A Minibinder Against a Type II Secretion System Protein E Domain

The target is a type II secretion system protein E domain-containing protein from a Synergistaceae bacterium, and the sequence used may be a single domain of it. Its binding site poses a mixed chemical problem. Target strands offer backbone groups that need hydrogen-bonding partners, greasy side chains such as leucine, methionine and tryptophan lie among them, and polar and charged residues surround the whole. A binder must satisfy all three. Everything below, structures and outcomes alike, is computed by a prediction model, not measured, and real binding may differ.

Target sequence: MPTPKSFRKALTRVLRQEPDVVMIGEMRDLETISLTVTAAETGHLVMATLHTRDAASPIERMVDVFPAEQQEQIKSELSNTLLWICSKQLLQRIGGGKGLVTEILVGDNAVRNRIRSGGAHHLRNIIMTAPKDGMYSFEQNLAALARDRQISYKTAVVHSIDDKDLNRFLEKAKEN

Starting binder, 71 residues: LNFDSDGVFIALDANEDFDEEEIEEEEDEDDDESEEEIFRKIAYLAVKFKKADKPDKKEIQKKILKLLAKL

Predicted complex (target, then binder):
């Protein structure tokens, strides 16, 4: 019974039980995103998933589902609550089995300030060009794995978000 | 292996008052944890990550990634 009403009802019950941690499934619409942000603002640690492929897009997507007159408040709330976002992919390894590749956005003060000021579309650039406290892009990880022959170059291309950036990191991996 | 859908996880916390002593962060060796238990451990580790010094952040991040691989 995974309808939007059914999911919202289940989330409401979890909040009434007052757990330290709230696990939310996929946030697909305004109602689930709104409840997720509300739970975080009311003192819960919230874990949720989104239907995106990278670690930067979730912030902009969550803001964009709200009416324009609410978006400044949502930016402020997300900036106050964000701990981190992890995008993961399982990929086929050379020689068999699966490996893990991740892209991580950490909610440090610089990232939080960028979200609050309306610069969420710059978050992808922050991850890609000036990683802070352990932020890494898919393309950096994929290029390193391919250089070390843990995955094929074809696999790296299939899993890359931005082929231009992947190609740049592949060239750097060859040089070093 | 069984959890290759939805690759994006987000953690939010407005409150810095979580009781970190209630988590079982050392027992992540090969056991049969439910998804809910794995998520709970990840969430508590994310709080520790925010408060930790840089050397500890690296260790906590490794633990989080190991747990995410189980999902």

In the starting design, binder residues 7 to 12 form a strand whose backbone pairs with target residues on two sides, around Ala48 and Leu50 and around Leu83 to Lys88. Two binder helices pack nearby, with Ile42, Ile64 and Leu68 against the target's Trp84. Each mutant below is built on the running best, which at first is this starting design.

The first mutant carries p.Val8Thr and p.Ala11Phe, both in the binder's strand. It scores far above the starting design and becomes the running best. Val8 packed on the target's Thr52 and Ser87; Thr8 keeps the backbone pairing with Leu50 and adds hydrogen bonds to both of those residues. Ala11 touched Leu83 and Trp84, and Phe11 reaches Met47 as well. A likely reason is that each new side chain matches its surroundings, polar beside polar and greasy beside greasy, though the two effects cannot be separated.

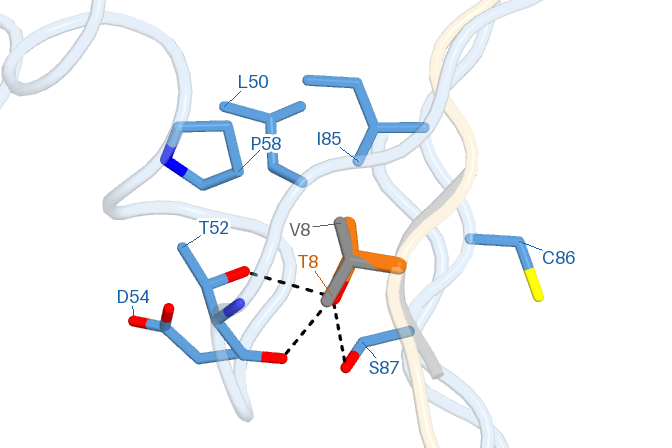
The substitution p.Val8Thr, near target residues Leu50, Thr52 and Ser87, with the old side chain in gray, the new one in orange and the target's residues in blue. Only one of the repeated predictions is pictured each time, with dashes for its possible hydrogen bonds; some don't hold up in repeat predictions, and the text doesn't count them.

The next mutant combines p.Asp6Glu, p.Phe9Tyr, p.Glu22Val and p.Gln61Leu. Its predicted binding is weaker, so the running best stays. Tyr9, in the strand, keeps Thr49 and adds contact with Lys88, while Glu6, in the loop before it, keeps Gln89 but loses a hydrogen bond to the backbone of Leu90. Residue 22 lies in a loop away from the target. On the second helix, Gln61 hydrogen-bonded to Trp84 and to the backbone of Gly134; Leu61 only packs on Trp84. Losing those polar contacts may contribute, but no variant isolates it.

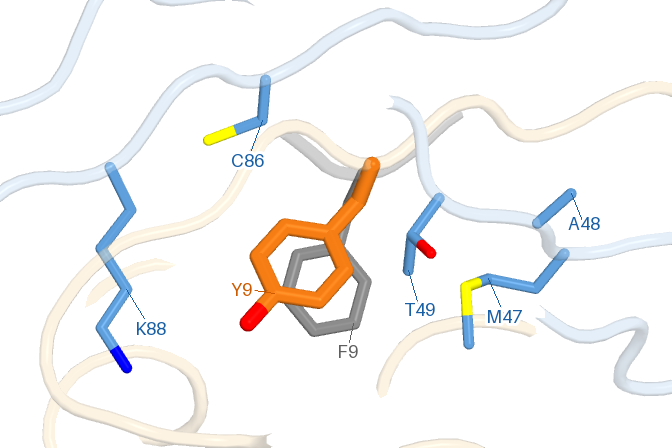
The substitution p.Phe9Tyr, near target residues Thr49, Cys86 and Lys88.

A third mutant brings together p.Phe3Leu, p.Asp6Glu, p.Phe9Gln and p.Phe11Tyr. It is far less likely to bind, by the model, which no longer places the binder with confidence. The running best is kept. Before the change, Phe3 packed on Lys88, Phe9 on Thr49, and Phe11 on Met47, Leu83 and Trp84. One plausible reason is that three greasy aromatic residues are lost or made more polar at once; which matters most is unknown.

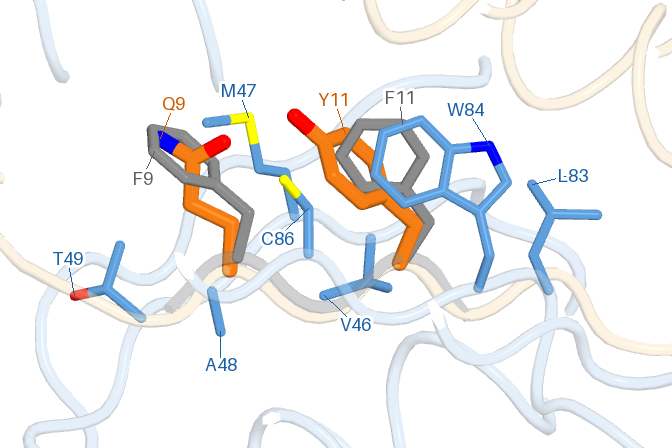
The substitutions p.Phe9Gln and p.Phe11Tyr, near target residues Met47, Thr49, Leu83 and Trp84.

Two positions on the binder's first helix change next, p.Ile42Asp and p.Phe49Trp. Together they are predicted to be severely damaging, and the running best stands. Ile42 packed on Met47, and Phe49 on Trp84 and Val106; the mutant has no trustworthy pose to compare. Putting a negative charge where a greasy side chain met methionine is the likelier problem, though the larger Trp49 cannot be cleared.

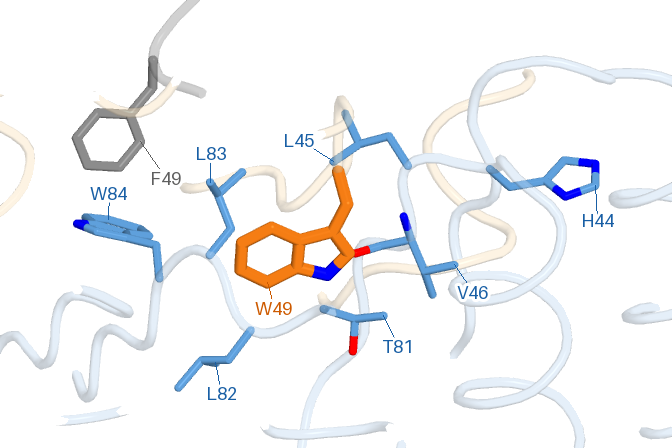
The substitution p.Phe49Trp, laid onto the earlier design's pose, near target residues Leu45, Leu83 and Trp84.

The mutant with p.Thr8Val and p.Ala43Phe returns position 8 to its original residue and enlarges a first-helix side chain. It scores below the running best, which is retained. Val8 still pairs with Leu50 but gives up the hydrogen bonds to Thr52 and Ser87. Phe43 gains contacts with Leu45, Val46 and Met47 beyond Ala43's contact with Val21, yet Ile42 loses Met47. The lost polar contacts at position 8 probably count for something, since more packing at 43 does not make up the difference.

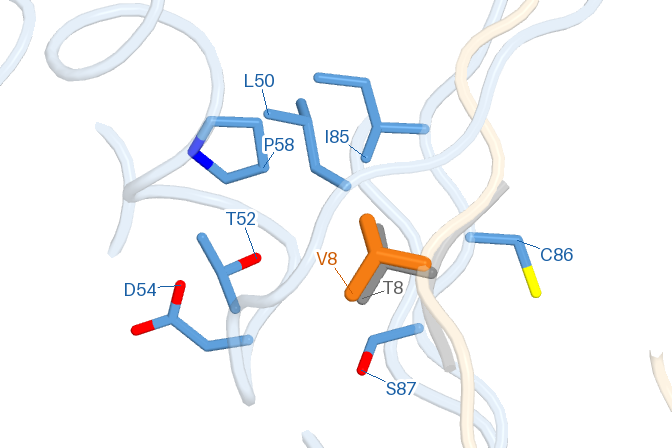
The substitution p.Thr8Val, near target residues Leu50, Thr52 and Ser87.

Now p.Asp6Glu and p.Phe9Tyr reappear, joined by p.Phe18Tyr and p.Ala46Val. This set is predicted to boost binding, and the mutant becomes the running best. Glu6 this time keeps both Gln89 and the backbone of Leu90, and Tyr9 again adds Lys88. Tyr18, in a loop, shifts from packing on Asp20 to light contact with Gly43, His44 and Leu45. On the first helix, Ala46 touched Leu45, whereas Val46 packs on Leu83 and Trp84. The larger greasy side chain at 46 may help, but the four substitutions arrive together.

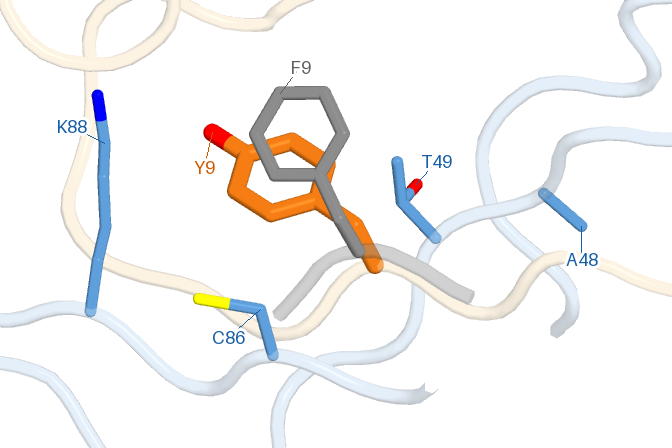
The substitution p.Phe9Tyr, near target residues Thr49, Cys86 and Lys88.

The mutant that follows has p.Glu6Asp, p.Thr8Ile, p.Leu12Ile and p.Phe39Leu. Predicted binding is much weaker, the pose is lost, and the running best is unchanged. Thr8 had its hydrogen bonds to Thr52 and Ser87, Leu12 packed on Ala40, Leu78, Thr81 and Leu82, and Phe39, on the first helix, lay against Met23 and Met47. Isoleucine cannot make the side-chain hydrogen bonds of Thr8, which is one possible cause among four.

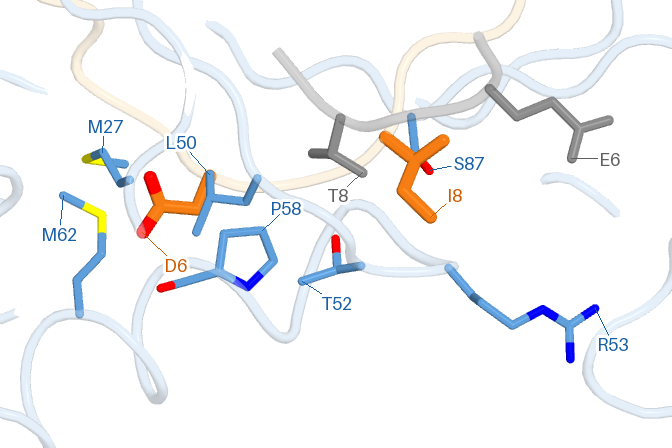
The substitutions p.Glu6Asp and p.Thr8Ile, laid onto the earlier design's pose, near target residues Leu50, Thr52 and Ser87.

In the next mutant, p.Phe11Val trims the strand's aromatic residue and p.Asp13Thr alters the loop just after it. The pair is predicted to be advantageous and is carried forward as the running best. Val11 still reaches Met47, Leu83 and Trp84, the same residues as Phe11. Thr13 keeps its packing on Leu45 and Leu83 and its backbone pairing with Thr81, and adds a hydrogen bond to the backbone of His44. Elsewhere, Glu16 forms a salt bridge with Arg112. The added polar contact at 13 is a reasonable explanation, while the contacts alone do not show what Val11 contributes.

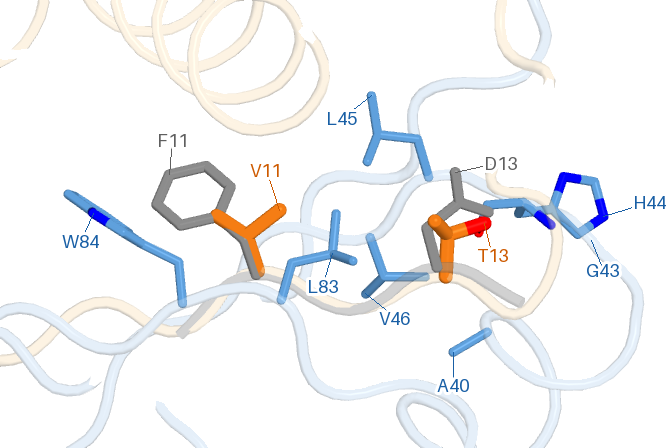
The substitutions p.Phe11Val and p.Asp13Thr, near target residues His44, Leu45, Leu83 and Trp84.

With p.Glu21Ser and p.Glu36Lys, the mutant scores level with the running best, which stays. Glu21, in a loop, only brushed Arg16, and Ser21 makes no lasting contact. Lys36, at the start of the first helix, grazes Met23, where Glu36 touched nothing. Both positions seem too peripheral to matter much.

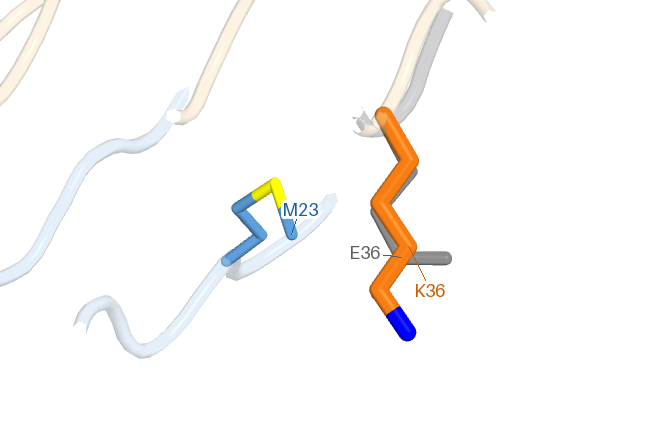
The substitution p.Glu36Lys, near target residue Met23.

Another mutant pairs p.Thr8Trp with p.Ile42Asn. It falls far below the running best, which remains in place, and the model finds no reliable arrangement for it. Thr8 was hydrogen-bonded to Thr52 and Ser87, and Ile42 packed on Met47 and Trp84. A bulky Trp8 and a polar Asn42 both fit those surroundings poorly, so either could be responsible.

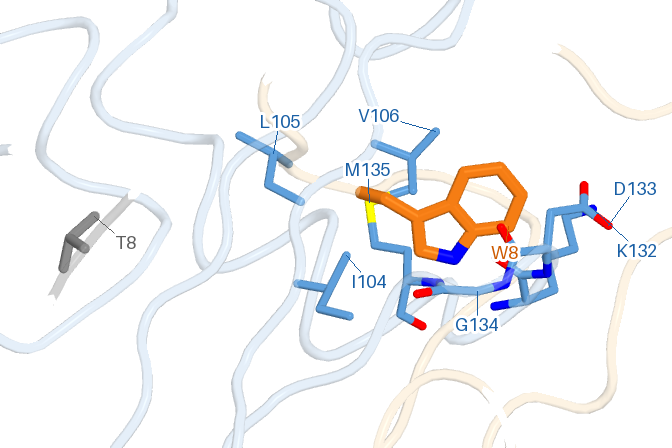
The substitution p.Thr8Trp, laid onto the earlier design's pose, with target residues Ile104, Val106, Lys132 and Gly134 drawn.

The mutant with p.Ala14Lys and p.Gln61His is tolerated, with no real change in score, and the running best holds. Lys14, in the loop after the strand, keeps the backbone pairing with Ala40 and adds a salt bridge to Glu41. His61 swaps packing on Gly134 for a hydrogen bond and packing with Tyr136. A salt bridge at an exposed edge may be worth little, because water competes for the charges.

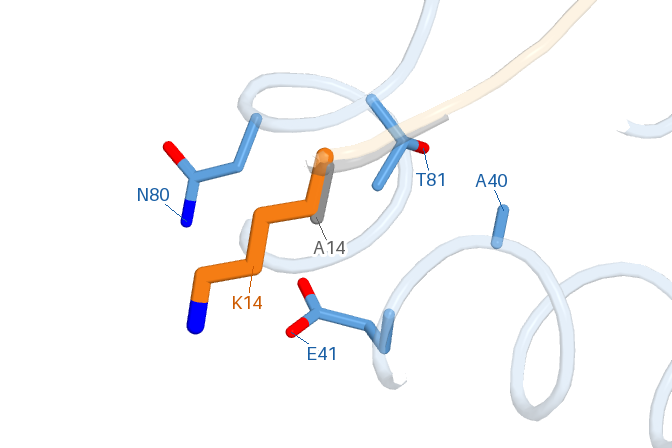
The substitution p.Ala14Lys, near target residues Ala40 and Glu41.

Here p.Ala14Lys returns alongside p.Glu59Arg. Again the score is about equal, and the running best is not replaced. Lys14 forms the same salt bridge with Glu41, and residue 59, on the second helix, has no steady contact before or after. The result agrees with the previous mutant: the extra charge pair brings no visible gain.

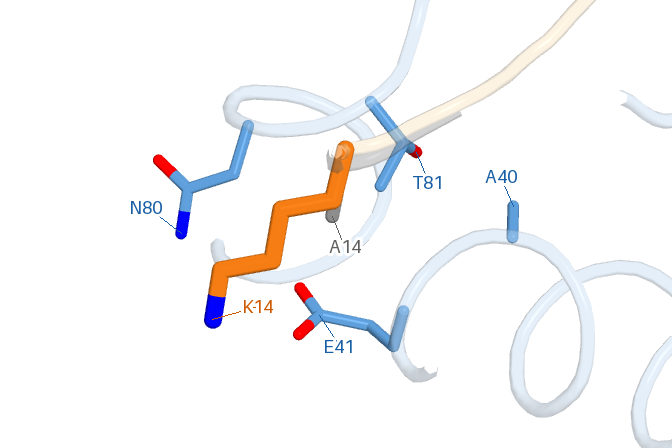
The substitution p.Ala14Lys, near target residues Ala40, Glu41 and Thr81.

Four substitutions come next: p.Leu12Ile, p.Glu26Asp, p.Val47Tyr and p.Leu65Ile. The mutant is predicted to bind about as well as the running best, which is kept. Ile12 retains Thr81 and Leu82 and adds Thr36 and Ala40. Tyr47 still packs on Leu45, Ile65 keeps its light contacts around Ile104, and Asp26, in a loop, loses a faint touch on Lys9. The greasy replacements preserve most of the packing, which may be why little changes, even though the Glu16 to Arg112 salt bridge disappears.

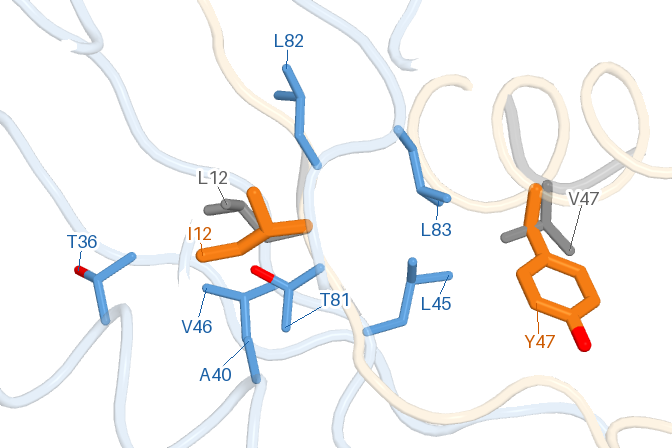
The substitutions p.Leu12Ile and p.Val47Tyr, near target residues Ala40, Leu45, Thr81 and Leu82.

The mutant with p.Glu21Ser and p.Asp30Glu changes two loop residues and scores much the same, leaving the running best where it is. Ser21 loses the slight touch on Arg16, and residue 30 meets nothing in either form. With so little contact at stake, a neutral result is unsurprising.

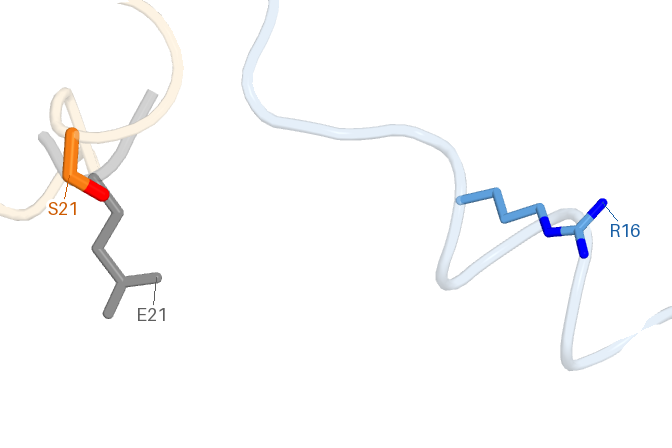
The substitution p.Glu21Ser, near target residue Arg16.

Next come p.Ile42Val, p.Lys50Tyr, p.Lys54Glu and p.Ala69Arg. Predicted binding is essentially unchanged, and the running best persists. Val42 keeps Met47 and Trp84. Lys50, late in the first helix, sat near the like charge of Arg112; Tyr50 hydrogen-bonds to Arg112 instead, keeps its bond to the backbone of Gly107 and adds Val106. Glu54 loses a faint contact with Asp133, and Arg69 only grazes Leu100, as Ala69 did. Relieving the like charge at 50 looks favorable on paper, but Val11 loses Leu83 in the same model, which may offset it.

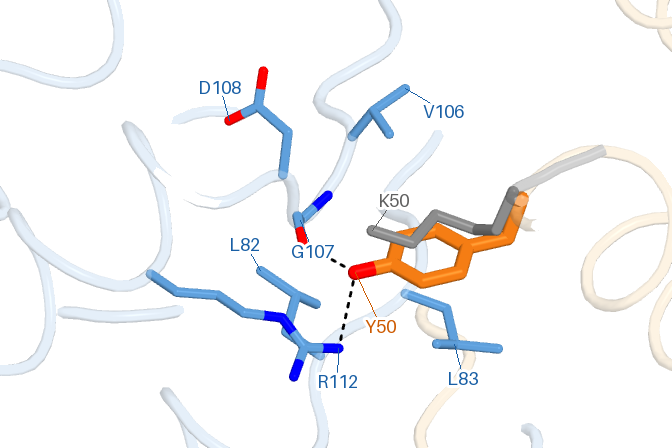
The substitution p.Lys50Tyr, near target residues Leu83, Val106, Gly107 and Arg112.

The mutant with p.Asp28Lys and p.Glu36Lys is also neutral, and the running best is not displaced. Lys28, in a loop, touches nothing, as Asp28 did. Lys36 packs on Met23, but Thr8 loses its packing on Leu50 and Tyr18 a hydrogen bond to the backbone of Gly43. The small gain at the rim may simply be balanced by these losses.

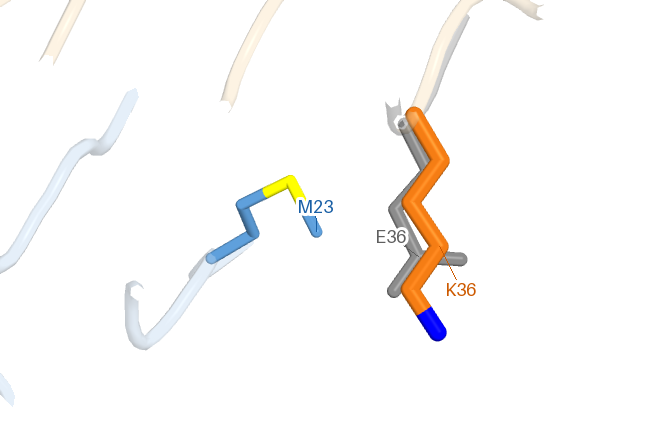
The substitution p.Glu36Lys, near target residue Met23.

No later mutant overtakes the one with p.Phe11Val and p.Asp13Thr, so it is the overall best, predicted to bind far better than the starting design. It also carries p.Asp6Glu, p.Val8Thr, p.Phe9Tyr, p.Phe18Tyr and p.Ala46Val.

Final binder: LNFDSEGTYIVLTANEDYDEEEIEEEEDEDDDESEEEIFRKIAYLVVKFKKADKPDKKEIQKKILKLLAKL

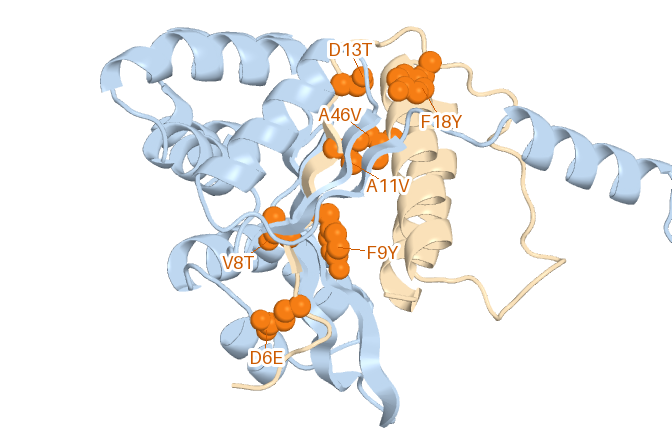
The whole final complex, with the target in pale blue, the binder in pale orange and the side chains that differ from the start as orange spheres.

What this target wants, as far as the predictions favor it, is a binder strand at residues 7 to 12 that keeps its backbone pairing and alternates its side chains to suit each neighbor. Position 8 favors a small side chain that can hydrogen-bond to Thr52 and Ser87: threonine is in the best design, while valine, isoleucine and tryptophan all appear in weaker mutants, always with companions. Position 11 favors a greasy residue facing Met47, Leu83 and Trp84, and both phenylalanine and valine serve. Tyrosine at 9 is part of the best design but also of one weaker mutant, so its own value is unsettled. Threonine at 13 suits the backbone of His44, though it was never tested alone. On the first helix, position 42 needs a greasy side chain against Met47 and Trp84; valine is tolerated, whereas aspartate and asparagine occur only in mutants that collapse. Valine at 46 is a sensible partner for Leu83 and Trp84. Extra charge at the rim, at 14 or 36, is harmless but brings no predicted gain. The main things to avoid are polar or charged residues at 42, loss of the hydrogen bonds at 8, and several simultaneous changes to the strand's core contacts.